# Changing an antibody against a Methylobacterium DUF6894 protein

A phenylalanine in a loop just past a strand is the landmark of this site on the DUF6894 domain-containing protein from Methylobacterium. The binder is an antibody Fv. All structures and binding effects here come from calculation, not experiment.

Target sequence: MARYRFHCTNGLECVFDARGADIRAAGRLPLRARRVAVDVMRALSDRTDWSEWQVSVHDLTGRRVMVQPFRQLVGDRPLAA

Starting design: VH: QVQLQESGPGLVKPSETLSLTCSVSGGEFSGYLWTWIRQPPGKGLEWVGYIRDDGSANYNPSLKSRITISVAPSKNHFSLELTSMTAADTAVYYCARSEGENSRELAYWGQGTLVTVSS VL: DIVMTQSPVSLPVTPGEPASISCNSSQSSQQAGIHRVVDWYLQKPGQSPKLMIYLNINRNFGVPDRFSGSGSGTDFTLKISRVEAEDVGVYYCMQSTPTSTTFGPGTRVDIK

A model of the two together, with the target as the first chain:
């Protein structure tokens, strides 16, 4: 089990993950990244273009371990609640 | 391992056009911002512009009337043309690449080439 | 159109002591919970710039953990917890819009 932070960014702006999450195995990182991306899109529902956004996953030393574009996880527009 | 190398003339006469090429090796060409930055001697860094592999470009507004950035993906090159050169354009010119898809940080830089504008 | 400033212009340091460099941007995010970001570069004498910190807080590959970054609103900070002689050079912050990129004017770090 290791702790990771899941920041969402388009390279210009960022929604920082201050808390992070404990993940049992690295193979679970994509599932968590999907949840984080959906939660961000729901929380910021006024924004309609997520096409350049990605989840940037970092360990506690700050090292980037994975990048997941929003398009690959959930598509390029918000889902209806 | 991505490597970038600037090439072109080191001396340009006033009013002439500067033409520089950046050669890229050790990586894929698509999905990045291919960027030019310059630095006048003893001064700070100035962004000149960037181009994507599809040919869409964005230029520093203070220079945009004089800039053309081009890309040749099949040759792993991108280039800068800067017209109507003056002494104020004397600088070290760097090429650089963004990191990954939808990223702006410039993780890879060439070693730079000095261009002097002198009659 | 971003205006970037940095302070101090020049920062003399003693090895082993902490250092702090500030960067300010004329633009901030329009939404709560979203933050504008900067990247930090070090240019050592006679060398090309090197990426140190990106997205305010993340160290680039190979950057020692004595380097850290933070940001709030329009104010951004690079910190070195214990300065080493190899840390001398000029530090630049950088910020982008969808169509442009702007470097700060630089902070020169030298040994006293």
């Amino acid at each position: 089990m290791a702790r990771y932070r899941f920041h969402c960014t388009n390279g210009l702006e960022c929604v920082f993950d201050a808390r992070g999450a404990d993940i049992r195995a690295a193979g679970r990182l994509p599932l968590r990244a999907r949840r984080v991306a959906v939660d961000v899109m729901r929380a910021l529902s006024d924004r309609t273009d997520w096409s350049e956004w990605q989840v940037s996953v970092h360990d506690l030393t700050g090292r980037r371990v994975m990048v997941q574009p929003f398009r690959q996880l959930v598509g390029d527009r918000p889902l209806a609640a | 391992q991505v490597q970038l190398q600037e090439s072109g003339p080191g001396l340009v006469k006033p009013s002439e056009t500067l033409s520089l090429t950046c050669s890229v090796s050790g990586g894929e060409f698509s999905g990045y911002l291919w960027t030019w930055i310059r630095q006048p001697p003893g001064k700070g860094l100035e962004w000149v512009g960037y181009i994507r592999d599809d040919g869409s470009a964005n230029y520093n507004p203070s220079l945009k009337s004089r800039i053309t950035i081009s890309v040749a993906p099949s040759k792993n090159h991108f280039s800068l043309e800067l017209t109507s050169m003056t002494a104020a354009d004397t600088a070290v010119y760097y090429c650089a690449r963004s990191e990954g898809e939808n990223s702006r940080e410039l993780a890879y830089w060439g070693q730079g080439t000095l261009v002097t504008v002198s009659s | 159109d971003i205006v970037m400033t940095q302070s101090p212009v020049s920062l003399p340091v003693t090895p082993g002591e902490p250092a702090s460099i500030s960067c300010n941007s004329s633009q901030s995010s329009q939404q709560a919970g979203i933050h504008r970001v900067v990247d930090w570069y070090l240019q050592k004498p006679g060398q090309s710039p090197k990426l140190m910190i990106y997205l305010n807080i993340n160290r680039n590959f190979g950057v020692p953990d004595r380097f850290s970054g933070s940001g709030s609103g329009t104010d951004f900070t690079l910190k070195i917890s214990r300065v080493e002689a190899e840390d001398v050079g000029v530090y630049y912050c950088m910020q982008s819009t969808p169509t442009s990129t702007t470097f700060g004017p630089g902070t020169r770090v030298d040994i006293k």

Numbering is sequential along each chain. Binder residues carry VH or VL, and all others belong to the target. The starting design is the first running best.

## Design 1

Q: VH Asn102 in CDR-H3 rests against Glu52, and VL Arg59 in CDR-L2 hydrogen-bonds to the Thr61 backbone. Do VH N102D and VL R59F bring about stronger predicted binding than the running best?

A: No, predicted binding weakens greatly. The aspartate gains a salt bridge to Arg71 but lies against acidic Glu52, while the phenylalanine loses the hydrogen bond and only grazes Thr61 and Gly62. Either change could be responsible.

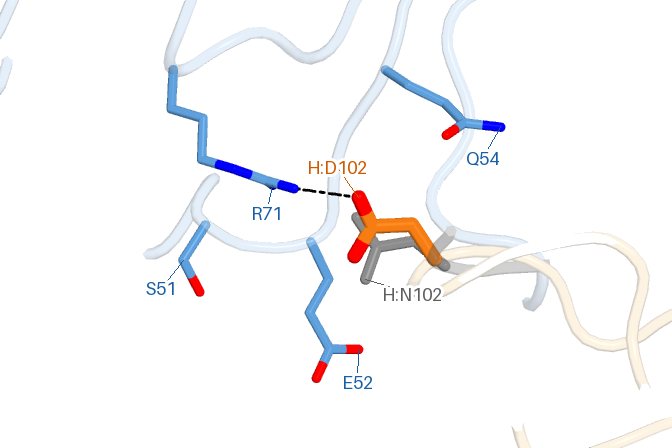
VH N102D near Glu52 and Arg71, with the old side chain gray, the new one orange and target residues blue. Only one of the repeated predictions is pictured each time, with dashes for its possible hydrogen bonds; some don't hold up in repeat predictions, and the text doesn't count them.

## Design 2

Q: VL Asn56 and VL Ile57 in CDR-L2 both lie against Phe16. Is the predicted effect of VL N56G with VL I57L on affinity enhancing, neutral or detrimental?

A: Strongly detrimental. Leucine still meets Phe16, but glycine makes no lasting contact, and VL Val37 stops packing on Leu12. The pair may loosen the fit around Phe16.

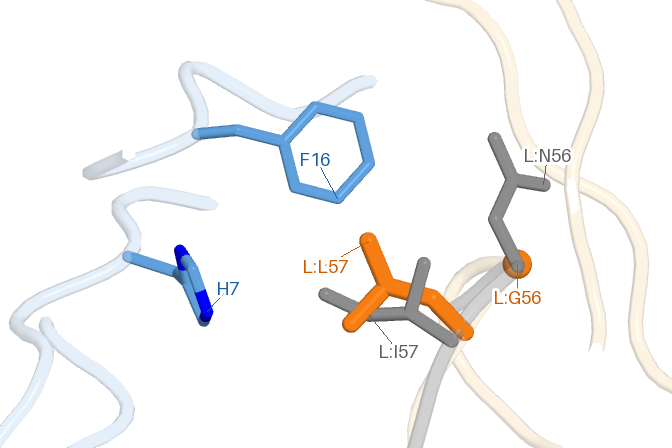
VL N56G and VL I57L with His7 and Phe16.

## Design 3

Q: VH Glu105 in CDR-H3 forms a salt bridge with Arg64. With VH E105M, is predicted binding increased, decreased or unchanged?

A: Sharply decreased. Methionine only brushes Arg64, and VH Arg104 loses contact with Gly11. Removing the arginine's charge partner is the likely cost.

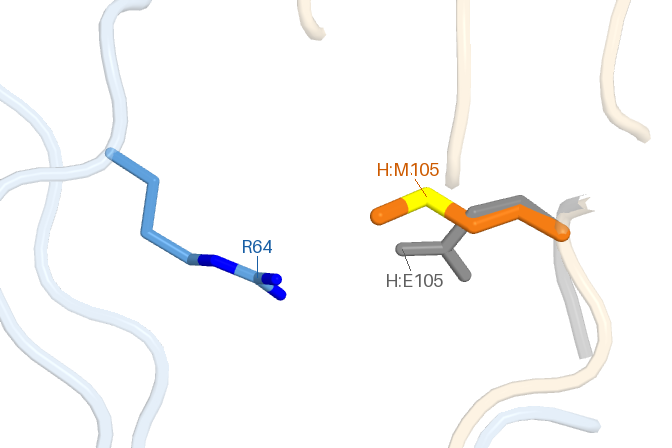
VH E105M beside Arg64.

## Design 4

Q: Framework residue VL Tyr54 packs against His58 and Arg64. Could you check whether VL Y54Q gives the target a stronger predicted partner?

A: No, a weaker one. Glutamine keeps the His58 contact and hydrogen-bonds to Arg64, and CDR-H3 gains contacts. However, VH Arg104 and VL Pro98 both leave Leu12. The polar gains apparently fail to replace the ring and the lost packing.

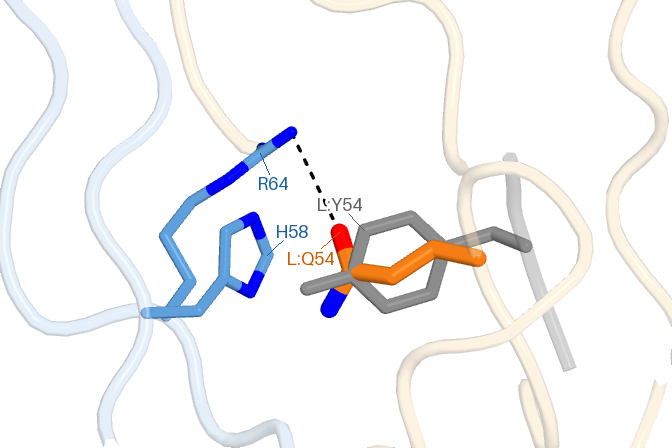
VL Y54Q with His58 and Arg64.

## Design 5

Q: VL Ile34 in CDR-L1 touches Glu13 and Leu44. Does VL I34F strengthen predicted binding?

A: No, it roughly matches the running best. The ring additionally reaches Val15, Arg47 and Trp53, so there seems to be room for a larger hydrophobic group, though little reward. VL Ile34 stays.

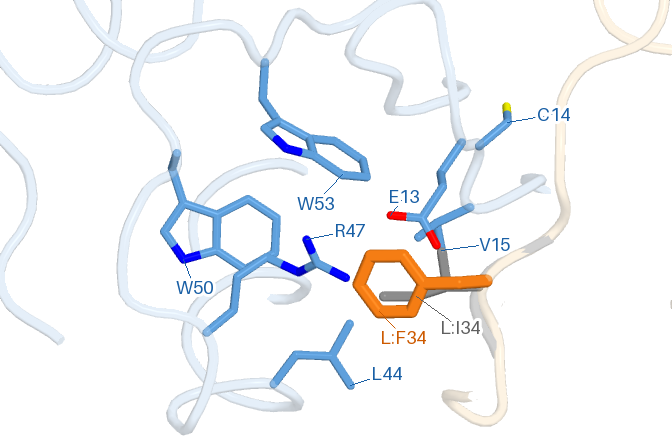
VL I34F among Glu13, Val15, Leu44, Arg47 and Trp53.

## Design 6

Q: VH E105G replaces the glutamate paired with Arg64. Is its predicted effect on affinity enhancing, neutral or detrimental?

A: Detrimental. Glycine has no stable target contact, although VH Asn102 gains a backbone hydrogen bond with Gly11. Both uncharged replacements fare worse, which suggests that the negative charge matters.

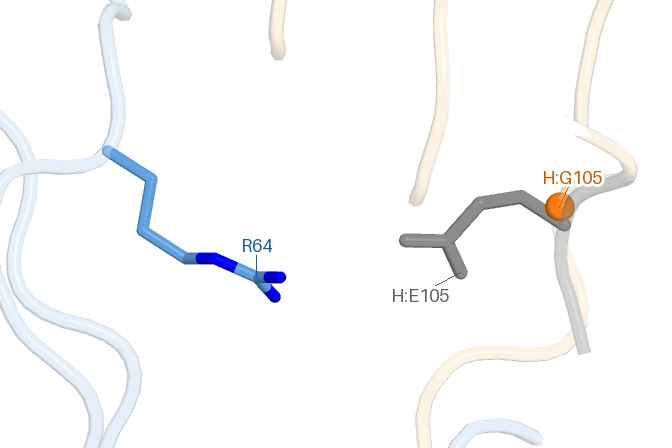
VH E105G beside Arg64.

## Design 7

Q: VH Ser103 in CDR-H3 hydrogen-bonds to Gln54. With VH S103D, is predicted binding increased, decreased or unchanged?

A: Increased, and this becomes the running best. Aspartate keeps the Gln54 bond and adds a salt bridge to Arg64, probably the source of the gain. Meanwhile, VL Val37 shifts from Phe16 toward Gly11 and Glu13, and VL Tyr54 leaves Arg64.

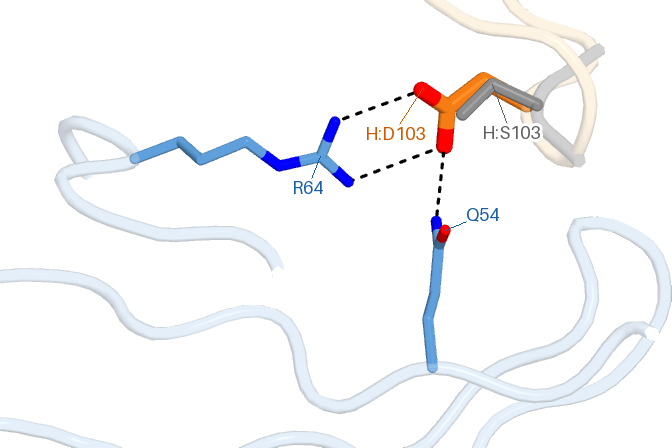
VH S103D with Gln54 and Arg64.

## Design 8

Q: In CDR-L2, VL Asn56 lies against Phe16, while VL Phe61 has no consistent target contact. Do VL N56D and VL F61L give the target a stronger predicted partner?

A: No, a much weaker one. Aspartate still touches Phe16, and leucine skims Arg63. Placing a charge against an aromatic ring may be costly, but the two changes cannot be judged separately.

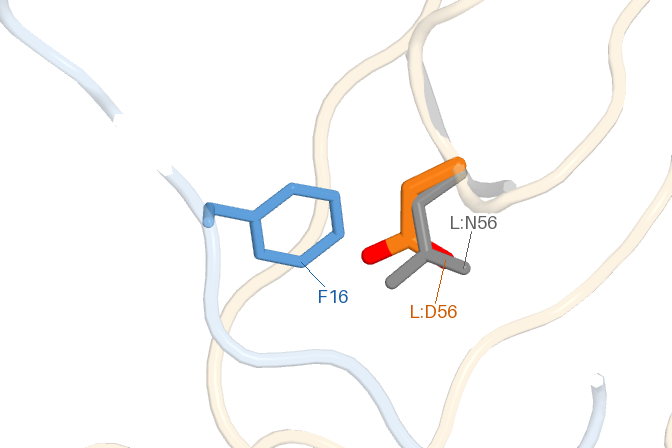
VL N56D beside Phe16.

## Design 9

Q: VL Val37 in CDR-L1 contacts Gly11, Leu12 and Glu13, and shares a backbone hydrogen bond with Leu12. Does VL V37K bring about stronger predicted binding?

A: No, predicted binding weakens greatly. Lysine retains all those contacts, so they do not explain the drop. A long, charged side chain may be hard to accommodate so close to the target backbone.

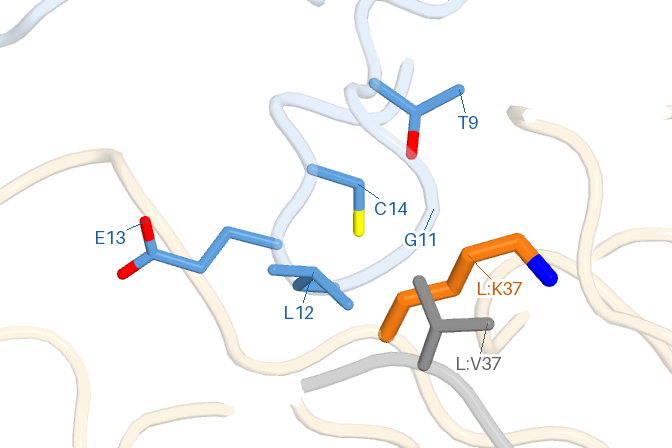
VL V37K along Gly11, Leu12 and Glu13.

## Design 10

Q: VL His35 in CDR-L1 pairs with the Cys14 backbone and touches Phe16, while VL Val37 pairs with Leu12. Is the predicted effect of VL H35N with VL V37I enhancing, neutral or detrimental?

A: Strongly detrimental. Both backbone bonds survive, asparagine still meets Phe16, and isoleucine also reaches Cys14. The contacts reveal no clear cause, and either change may contribute.

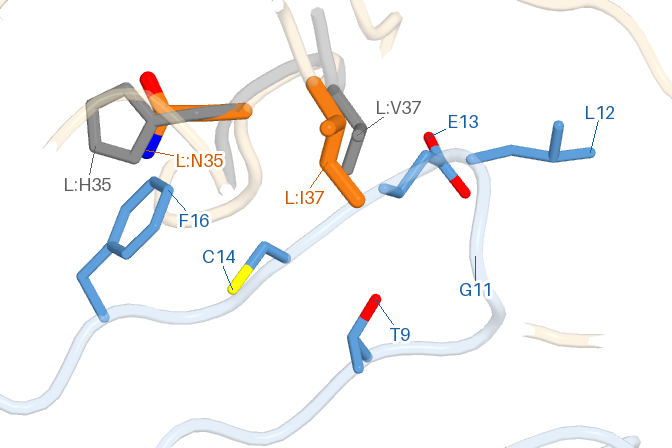
VL H35N and VL V37I with Leu12, Glu13, Cys14 and Phe16.

## Design 11

Q: VL V37F replaces the valine lying along Gly11, Leu12 and Glu13. Is predicted binding increased, decreased or unchanged?

A: Sharply decreased. The ring extends to Cys14, but the backbone hydrogen bond with Leu12 disappears. Every larger residue tried here accompanies a large loss, suggesting a space suited to valine.

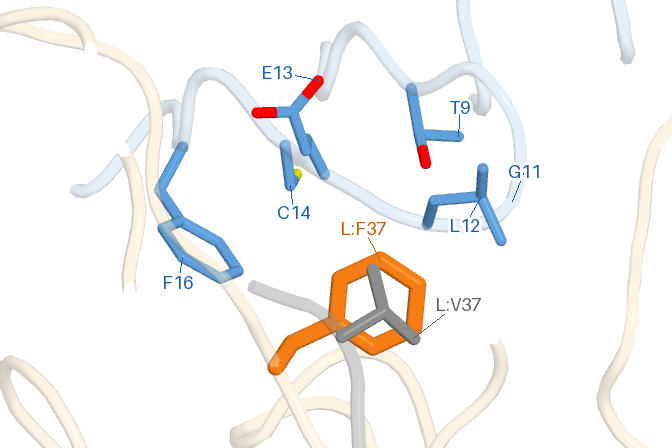
VL V37F along Gly11, Leu12, Glu13 and Cys14.

## Design 12

Q: VH Asn102 rests against Glu52, and VL His35 meets Cys14 and Phe16. Could you check whether VH N102F with VL H35Q makes a stronger predicted partner?

A: Yes, a stronger partner, and both changes carry forward. Phenylalanine spans Glu52, Pro69 and Arg71, glutamine preserves the histidine's contacts, and VH Arg104 gains a salt bridge to Glu52. A ring suits proline and the flat face of arginine, but neither change is tested alone.

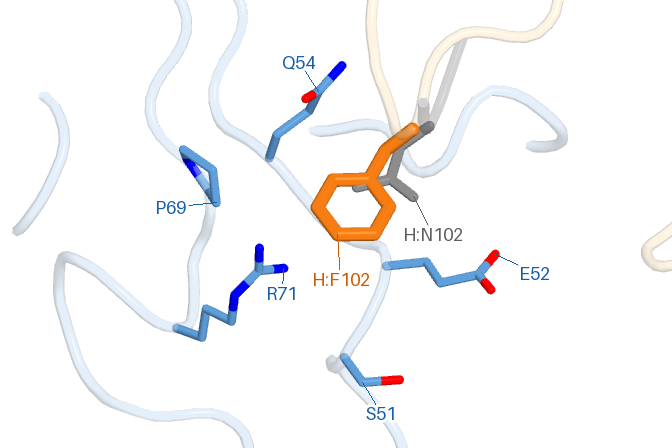
VH N102F with Glu52, Pro69 and Arg71.

## Design 13

Q: VH Arg52 in CDR-H2 makes only glancing contact with the target's Glu52. Does VH R52G strengthen predicted binding?

A: No, predicted binding weakens greatly. Glycine does not engage the target, and VL Ser29 loses a recently gained hydrogen bond to Glu13. The arginine may provide longer-range attraction or support nearby loops, since its direct contact seems too slight to explain the loss.

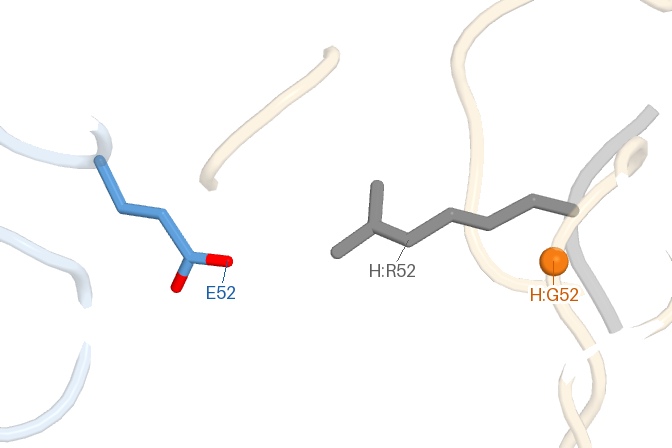
VH R52G near the target's Glu52.

## Design 14

Q: VL Asn58 in CDR-L2 touches and hydrogen-bonds to the target's His58. Is the predicted effect of VL N58F enhancing, neutral or detrimental?

A: Enhancing, making this the running best. The ring settles against His7, Phe16 and His58, and VH Arg52 gains a salt bridge to Glu52. Aromatic packing plausibly outweighs the lost hydrogen bonds, which include that from VL Arg59 to Thr61. VL Asn56 also leaves Phe16.

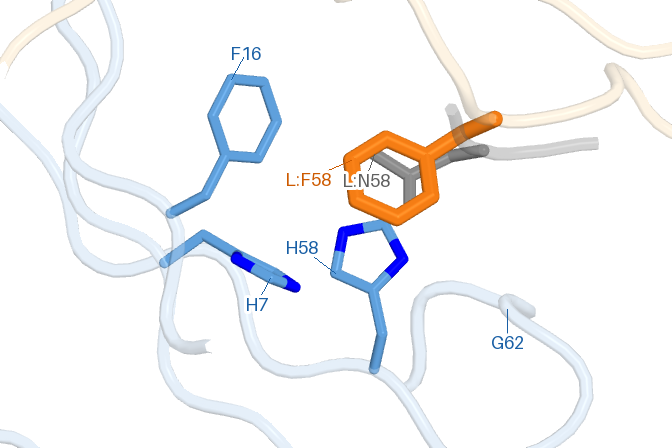
VL N58F among His7, Phe16 and His58.

## Design 15

Q: VH Phe102 covers Glu52, Pro69 and Arg71, while VL Phe58 meets His7, Phe16 and His58. With VH F102N and VL F58M, is predicted binding increased, decreased or unchanged?

A: Decreased. Asparagine retains only Glu52, and methionine keeps the histidines but misses Phe16. This fits a benefit from the rings without showing how much each supplies.

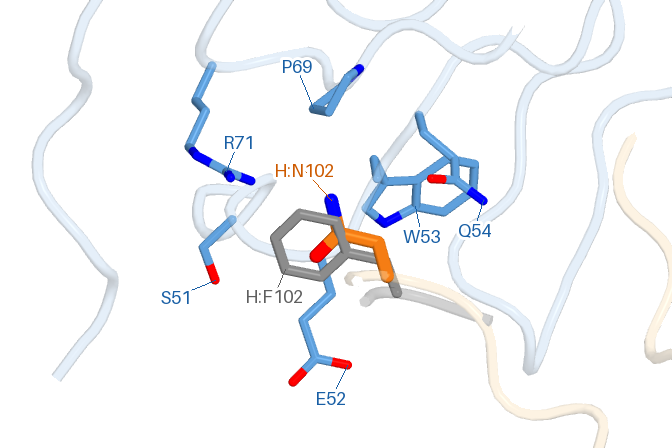
VH F102N with Glu52, Pro69 and Arg71.

## Design 16

Q: VH Phe102 spans Glu52, Pro69 and Arg71, and VL Gly33 in CDR-L1 grazes Cys14 and Val15. Do VH F102A and VL G33T give the target a stronger predicted partner?

A: No, a much weaker one. Alanine touches only Gln54, threonine adds a faint contact with Leu44, and VL Gln31 loses its hydrogen bond to Arg47. Lost ring packing, a disturbed CDR-L1 or both could be responsible.

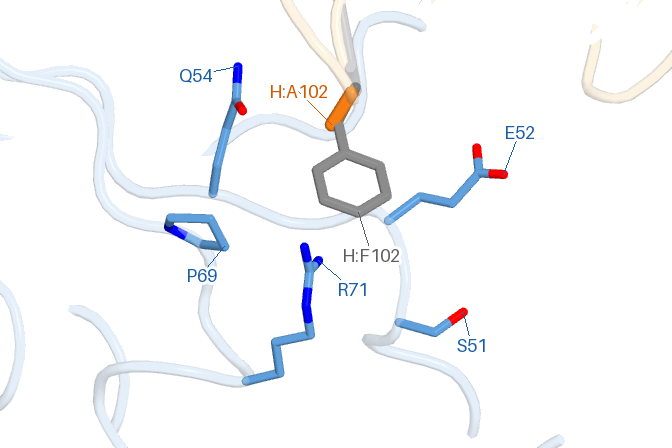
VH F102A with Glu52, Gln54, Pro69 and Arg71.

## Design 17

Q: VL Tyr54 lies against His58, and VL Phe61 now skims Arg63. Do VL Y54D and VL F61D bring about stronger predicted binding?

A: No, predicted binding weakens. Neither aspartate holds a target contact, and the salt bridge from VH Glu105 to Arg64 is lost. Acids apparently need precise placement to exploit these arginines, though the two changes are not separated.

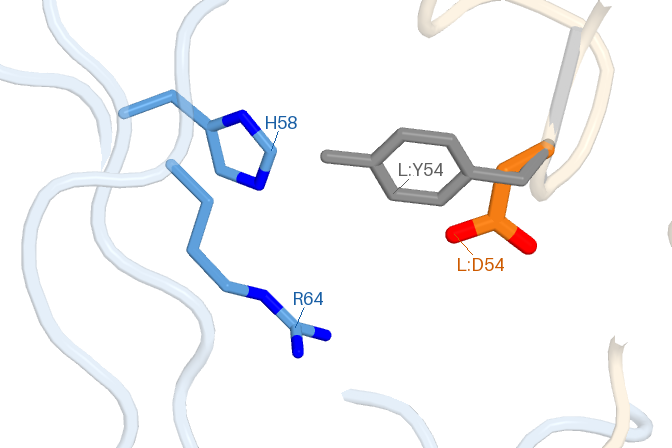
VL Y54D near His58 and Arg64.

## Design 18

Q: VL F61Y adds a hydroxyl to the ring that skims Arg63. Is its predicted effect on affinity enhancing, neutral or detrimental?

A: Roughly neutral, so VL Phe61 stays. Tyrosine makes no lasting target contact. The VH Glu105 salt bridge disappears here too, perhaps tolerably because VH Asp103 also pairs with Arg64.

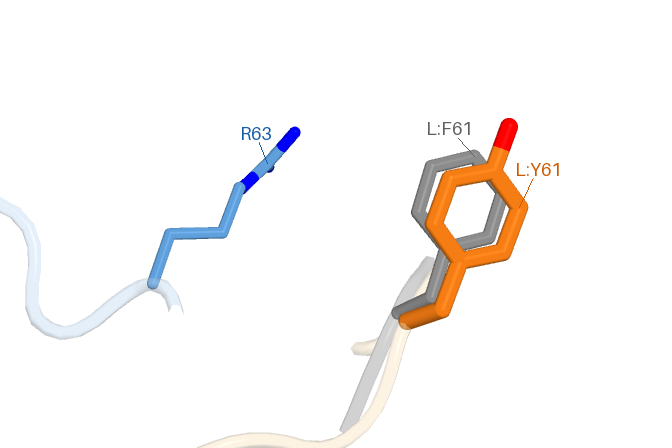
VL F61Y near Arg63.

## What the target wants

The overall best is Design 14, carrying VH N102F, VH S103D, VL H35Q and VL N58F. It is predicted to bind far better than the starting design, and its interface is modelled with confidence.

Final design: VH: QVQLQESGPGLVKPSETLSLTCSVSGGEFSGYLWTWIRQPPGKGLEWVGYIRDDGSANYNPSLKSRITISVAPSKNHFSLELTSMTAADTAVYYCARSEGEFDRELAYWGQGTLVTVSS VL: DIVMTQSPVSLPVTPGEPASISCNSSQSSQQAGIQRVVDWYLQKPGQSPKLMIYLNIFRNFGVPDRFSGSGSGTDFTLKISRVEAEDVGVYYCMQSTPTSTTFGPGTRVDIK

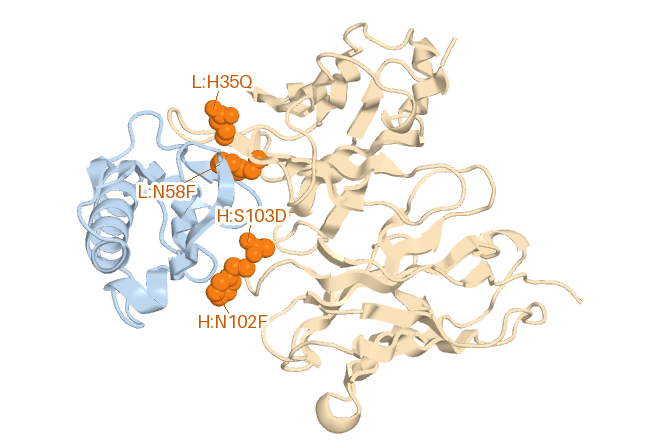
The final complex, with the target pale blue, the binder pale orange and side chains that differ from the start as orange spheres.

The predictions favor a CDR-L1 that lies closely along the target from Leu12 to Phe16, with backbone hydrogen bonds from VL Gln35 and VL Val37. Compact valine suits the latter position, whereas VL Ile34 can give way to phenylalanine with little effect. Around His7, Phe16 and His58, they favor aromatic and hydrophobic cover from VL Phe58, VL Tyr54 and VL Ile57.

On the VH side, they favor the acids VH Asp103 and VH Glu105 facing Arg64, with the aspartate also bonding to Gln54. VH Arg52 and VH Arg104 complement Glu52. A ring at VH position 102 appears to suit Pro69 and Arg71, although that evidence comes only from paired changes.

The predictions argue against enlarging VL Val37, trading VL Tyr54 for a smaller polar residue, stripping the charge from VH Glu105 or reducing VH Arg52 to glycine. Extra contacts alone do not ensure better predicted binding: the single changes that help place an acid against an arginine and a ring among other rings.